Student: The target is arsenate reductase, with this sequence: MTSEHPAVLFVCSKNGGKSQLAAGLMRDLAGDHVAVYSAGTKPAESLNGQAVESLAELGIDVTGEYPKPVTDEVLNTVDAVIVLGTEAKLDPPAGKRFEIWETDEPSERGIEGMERMRLVRDDIKDRVQKLYTELGQK

The starting minibinder is: HHKKKGGGGSEEDRAERMRKLRRQMRHGASIFKVFLEVEIAQGNADPDEIINLFVRRFRRAASRYFLPEEVERYAAEFRRRIEIFAAEVQ

In silico complex, binder last:
């Protein structure tokens, strides 16, 4: 970006899985062209191990990340808030781009484990790429 | 028994590392295309600079698993793949 980098917050319930997938994928795609944050409405104690492994398969290391709560400070900082799934409840912040991504859930069709996580990751990857394209179109 | 340092001793371990590498190449190429298309749309793209950036990023990621000589060979393969994508968007 020329004068300002857009800032994005990815939110899910636990901030151990879906929002960490989205954040890792955006950082990998965009480098320093997008400021990336993640948070949870009910943060877990640790990252989801399958989510971490699924990103590592793509060469993306998020082992230094941790689940953390949504704060007023981060909401005031970002330009866009993306909620992944419908379980996390967050009031749309005034004046910010706000979207809910109803991401794929393969367990509803009997797919579990790492296969499930790769499908979830790949769904989020496509959405992250579309978001990045939209952010670049000012 | 084989060396475990540098990420591989057995035939099975090498095959697994190669599967990871090819997955990383495919992923890297897909994000390269998206990144380049955005830069071109902004009117500021230098494809050679972006190719060099993504090759450096791939090299860094591959260095976690492979010896330097292997990394350079795989980076050259990755470069050729993304040069094809760059030619397609011009």
């Amino acid at each position: 970006m020329t004068s300002e980098h857009p800032a994005v917050l990815f939110v899910c319930s636990k901030n151990g899985g879906k929002s960490q997938l989205a954040a890792g994928l955006m950082r990998d795609l965009a480098g320093d062209h997008v400021a990336v944050y993640s948070a949870g409405t009910k943060p877990a104690e640790s990252l989801n191990g399958q989510a971490v492994e699924s990103l590592a398969e793509l060469g993306i290391d998020v082992t230094g990340e941790y689940p953390k709560p949504v704060t007023d400070e981060v909401l005031n900082t970002v330009d866009a808030v993306i909620v992944l799934g419908t379980e996390a409840k967050l009031d749309p912040p005034a004046g910010k781009r706000f979207e809910i991504w109803e991401t794929d859930e393969p367990s509803e069709r009997g797919i579990e484990g790492m296969e499930r996580m790769r499908l979830v990751r790949d769904d989020i990857k496509d959405r992250v790429q579309k978001l990045y394209t939209e952010l670049g179109q000012k | 028994h084989h060396k475990k340092k540098g990420g591989g001793g057995s035939e099975e371990d090498r095959a697994e590392r190669m599967r990871k590498l090819r997955r990383q190449m495919r992923h890297g190429a897909s994000i390269f295309k998206v990144f380049l298309e955005v830069e071109i749309a902004q009117g500021n793209a230098d494809p050679d600079e972006i190719i060099n950036l993504f090759v450096r990023r791939f090299r860094r990621a591959a260095s976690r698993y492979f010896l330097p000589e292997e990394v350079e060979r795989y980076a050259a393969e990755f470069r050729r793949r993304i040069e094809i994508f760059a030619a397609e968007v011009q």

Tutor: All structures and binding effects discussed here are computed, and none is measured.

Student: What does the first step, F35W in the binder, do?

Tutor: It gives a far poorer predicted binder. F35, on helix 1, rests against the target's L29, H33 and Y132. With tryptophan, no reliable complex emerges, which suggests that the larger ring does not fit there.

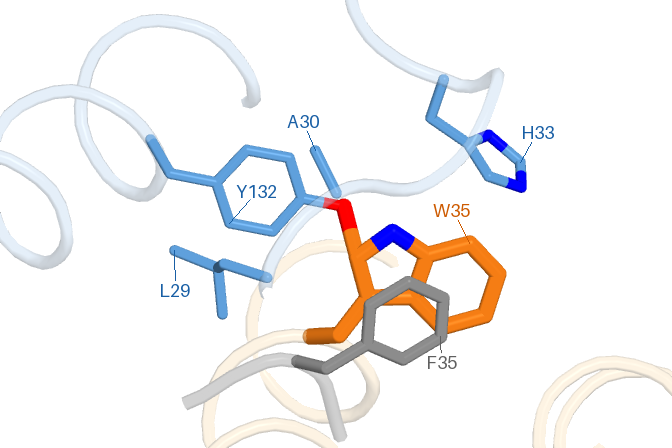
F35W beside target L29, A30, H33 and Y132, with the old side chain gray, the new one orange and target residues blue. The close-ups each come from a single predicted structure, whose polar contacts are dashed; the text counts only contacts that most of the models share.

Student: What about E12D?

Tutor: Predicted binding is essentially unchanged, so the parent sequence stays. Neither acid keeps a contact with the target from this part of helix 1.

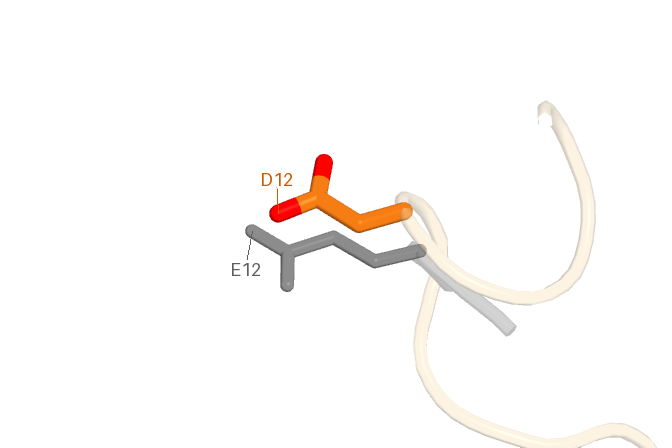
E12D, with no target residue near enough to draw.

Student: And F54I, on helix 2?

Tutor: That is a far poorer predicted binder. F54 only grazes target L29, and isoleucine loses that touch. The binder's Q24, S30 and I31 also lose contacts with target G59, K125 and D28, respectively, so the ring may help hold helix 1 in place.

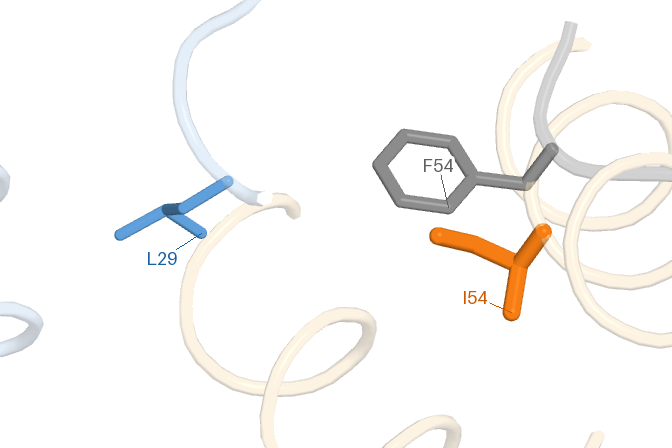
F54I near target L29.

Student: How does R23A fare?

Tutor: It makes a better predicted binder and joins the parent sequence. Arginine on helix 1 lies against target E57 and L58, which alanine only brushes. The contacts do not explain the gain, though alanine suits a helix and has no flexible chain to immobilize on binding.

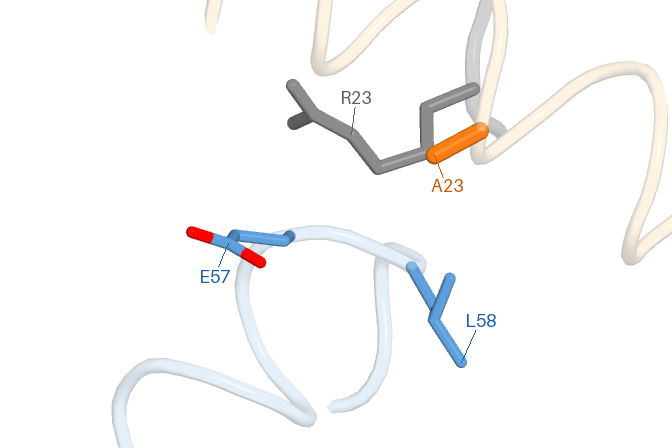
R23A beside target E57 and L58.

Student: What happens with E16R?

Tutor: The prediction hardly moves, and E16 stays. This helix 1 glutamate sits near the like charge of target E57. Arginine removes that pairing but forms no lasting contact, so the repulsion seems to cost little.

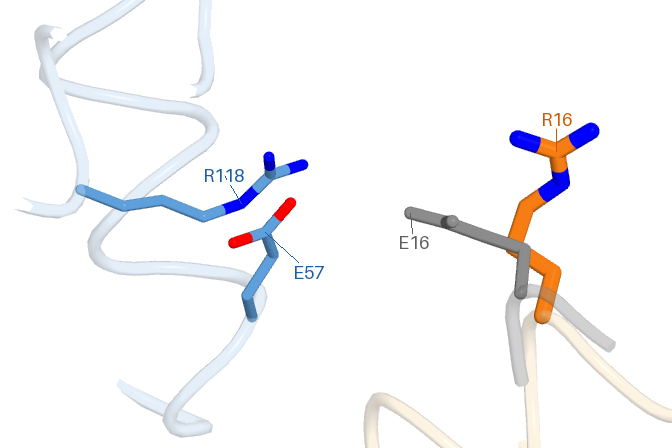
E16R with target E57 and R118.

Student: And A23S/V38E together?

Tutor: The result is a far poorer predicted binder, with no dependable placement on the target. In the parent, A23 lightly touches target E57 and L58, while V38, farther along helix 1, meets target Y132 and T133. Putting a charge into that packing is a plausible cause, but neither replacement is tested alone.

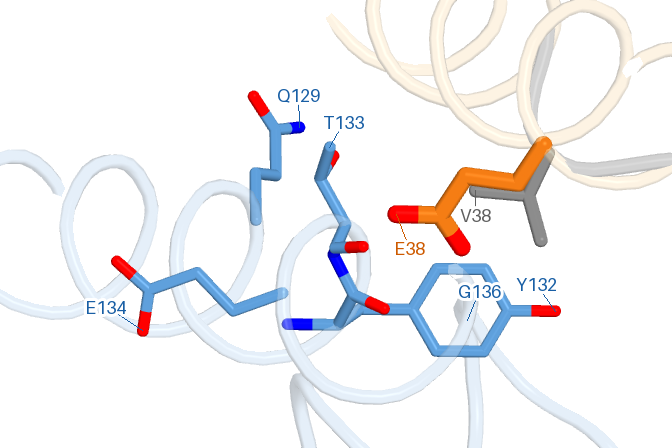
V38E laid onto the parent's pose, near target Q129, Y132, T133 and G136.

Student: What does E39D do?

Tutor: It yields a poorer predicted binder. E39 on helix 1 hydrogen-bonds to target H33. Aspartate keeps the charge but scarcely reaches the histidine, probably because it is one carbon shorter.

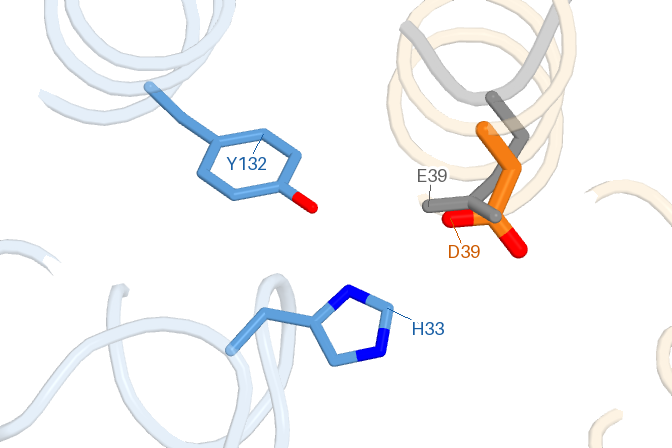
E39D beside target H33 and Y132.

Student: How about V34S/V38S?

Tutor: This pair makes a far poorer predicted binder. V34 nestles against target L29, Q129 and Y132, and V38 against Y132 and T133, whereas the serines retain only Y132. Although contacts appear elsewhere, binder F35 loses target Y132, and binder Q42 loses its hydrogen bond to the target's G136 backbone. Small polar side chains seem to cover this largely hydrophobic patch badly.

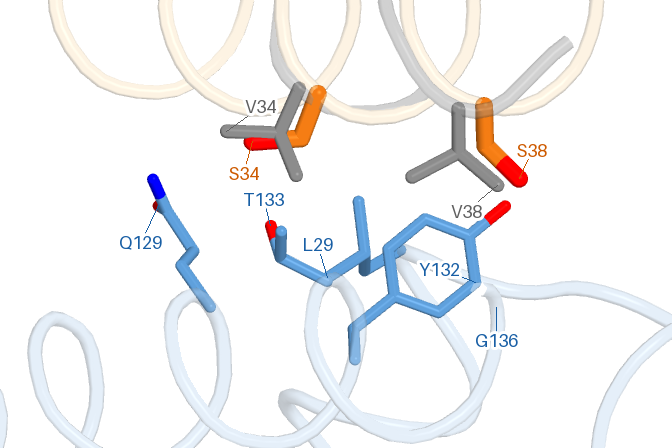
V34S/V38S with target L29, Q129, Y132 and T133.

Student: What comes of F35Y/F54Y?

Tutor: A poorer predicted binder. Y35 stays against target L29 and H33 and adds a hydrogen bond to H33, but loses Y132. Y54 skims target L29 as phenylalanine does. The hydroxyls may disturb nonpolar packing, and either could be responsible.

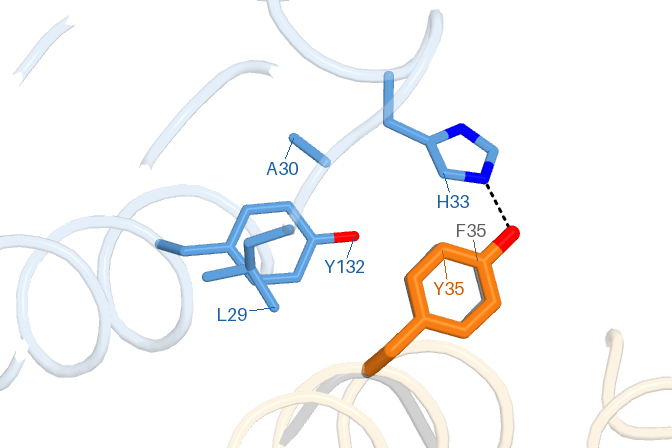
F35Y among target L29, A30, H33 and Y132.

Student: And E16K/V34R?

Tutor: That variant is a far poorer predicted binder, and its bound arrangement is uncertain. Since a positive charge at 16 is tolerated in E16R, suspicion falls on V34R, which puts a long, charged side chain where valine fits against target L29, Q129 and Y132.

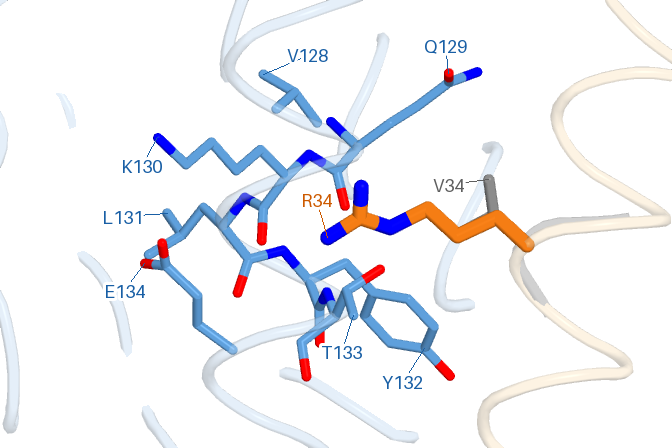
V34R laid onto the parent's pose, near target V128, Q129, Y132 and T133.

Student: What about K20R, on helix 1?

Tutor: Predicted binding is about level, so it is not kept. Lysine just brushes target E57, while arginine settles against it and forms a salt bridge with target E53. Binder E39 loses its hydrogen bond to target H33, which may offset the gain.

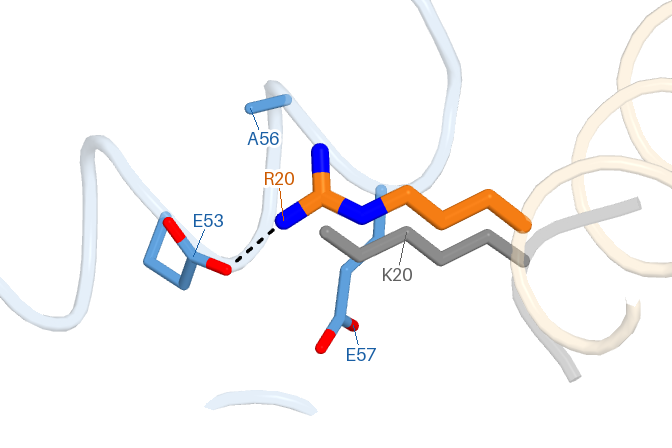
K20R with target E53, A56 and E57.

Student: How does E16L/S30Y turn out?

Tutor: It is a far poorer predicted binder. L16 makes no stable contact. S30 on helix 1 hydrogen-bonds to target K125 and Q129, whereas tyrosine leans on them and bonds to target D126. Binder H27 also stops packing against K125, so the ring may crowd a spot suited to a small polar residue.

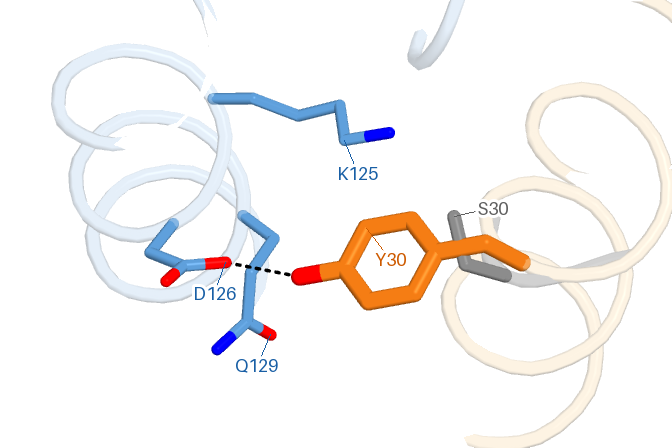
S30Y beside target K125, D126 and Q129.

Student: And K20I?

Tutor: This gives a better predicted binder and is carried forward. Isoleucine, like lysine, only grazes target E57, so the local contact offers no explanation. Elsewhere, binder E16 gains a salt bridge to target R118, and binder R57 and Y65 settle against target D28 and E57. Binder Q24, I31 and F35 each lose some packing, so the benefit may come from a shift in how the binder sits.

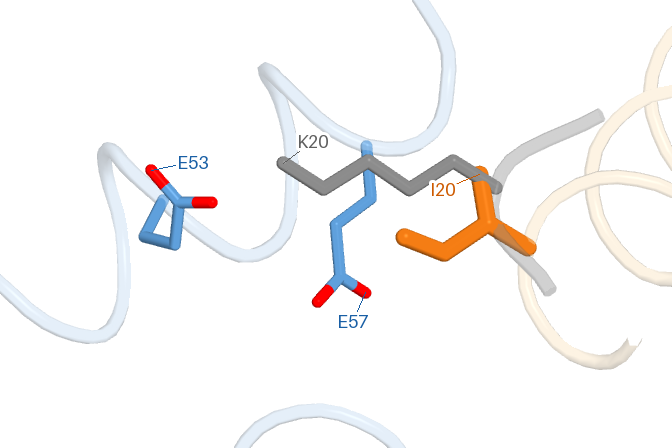
K20I near target E53 and E57.

Student: What does I31N/R57K do?

Tutor: It produces a better predicted binder, and both replacements enter the parent sequence. On helix 1, N31 keeps isoleucine's contact with target L29 and adds hydrogen bonds to target D28 and Q129. On helix 2, K57 keeps arginine's salt bridge to D28 and the hydrogen bond to its backbone. Binder S30 also regains its bond to target K125, and F35 its contact with target Y132. An amide that both donates and accepts hydrogen bonds plausibly suits this polar spot, but the step does not separate the two replacements.

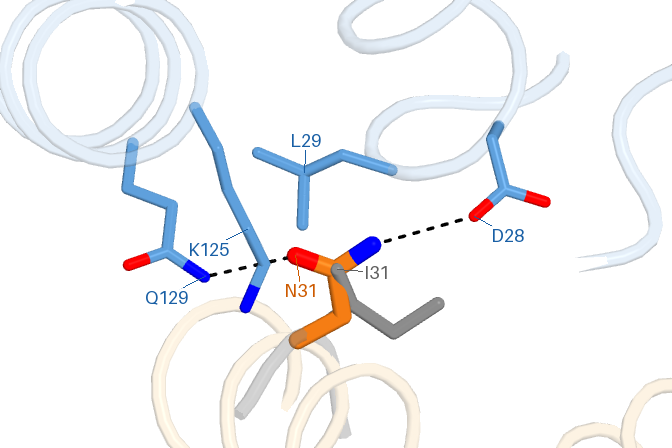
I31N among target D28, L29, K125 and Q129.

Student: What about E16I/R19P?

Tutor: It is a comparable predicted binder and is not adopted. E16 pairs with target R118 but lies near target E57, while R19 on the same helix rests against R118 despite their like charges. Neither new residue holds a contact, so the lost attraction and repulsion may cancel. Proline often disrupts helices, yet no net penalty shows here.

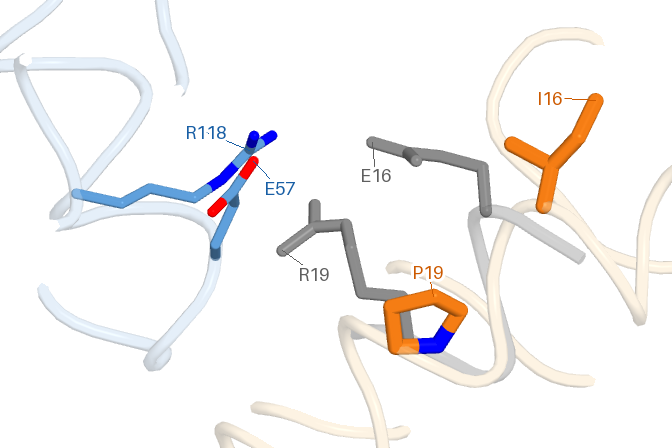
E16I/R19P with target E57 and R118.

Student: And Q24M/S30W?

Tutor: Together they make a poorer predicted binder. Q24 on helix 1 hydrogen-bonds to the backbone of target E57, and S30 to target K125 and Q129. Methionine and tryptophan leave only glancing contacts, so lost polar bonds at either position could be the cause.

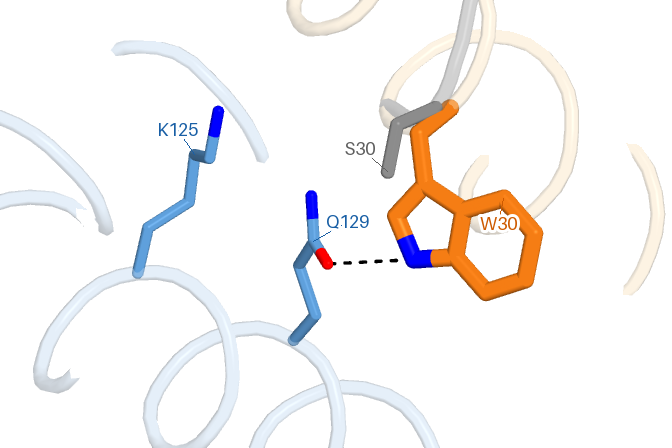
S30W beside target K125 and Q129.

Student: How does K57D fare?

Tutor: Predicted binding is much the same, and K57 stays. Aspartate gives up both the salt bridge and the backbone hydrogen bond to target D28, which suggests that these contacts contribute little overall.

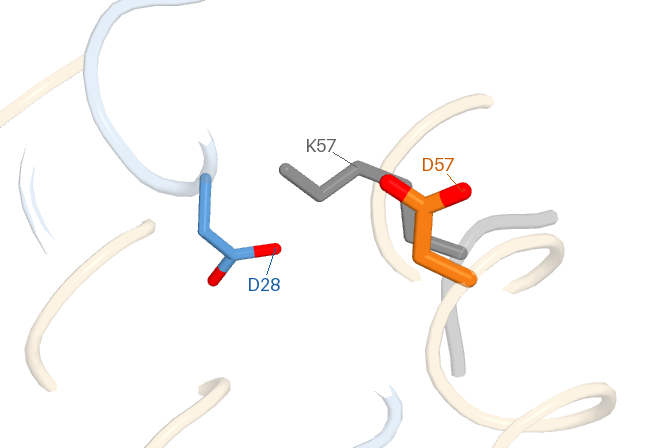
K57D near target D28.

Student: Which design ranks highest overall?

Tutor: The one carrying K20I/R23A/I31N/R57K. It is a far better predicted binder than the start, and its interface is modelled with confidence. Its sequence is: HHKKKGGGGSEEDRAERMRILRAQMRHGASNFKVFLEVEIAQGNADPDEIINLFVRKFRRAASRYFLPEEVERYAAEFRRRIEIFAAEVQ

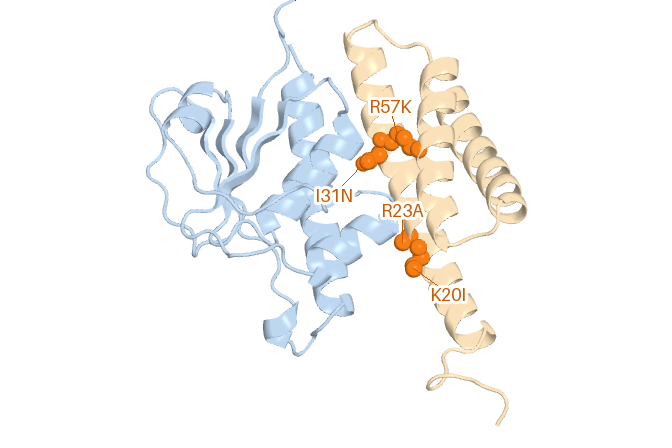
The final complex, with the target pale blue, the binder pale orange and side chains that differ from the start as orange spheres.

Student: So what does this target want from a binder?

Tutor: The predictions favor a helix that lays V34, F35 and V38 over the target patch formed by L29, H33 and Y132, with F54 apparently supporting it from helix 2. They disfavor tryptophan at 35 and isoleucine at 54. Judging from paired replacements, they also disfavor serine or charge in place of the valines, and tyrosine in place of the phenylalanines.

Around that patch, they favor polar side chains of suitable reach. The binder's H27, S30 and N31 bond to the target's D28, K125 and Q129 cluster, Q24 reaches the backbone of target E57, and glutamate at 39 reaches target H33 better than aspartate does. Both variants with an aromatic residue at 30 fare worse, though each carries another replacement.

Near target E57 and L58, the predictions prefer isoleucine at 20 and alanine at 23 to the long, positive originals. Charge reversals at binder positions 16 and 57 change little, as does an added salt bridge from 20, so predicted binding seems to depend more on well-fitted hydrophobic side chains and the hydrogen bonds around them than on charge pairing.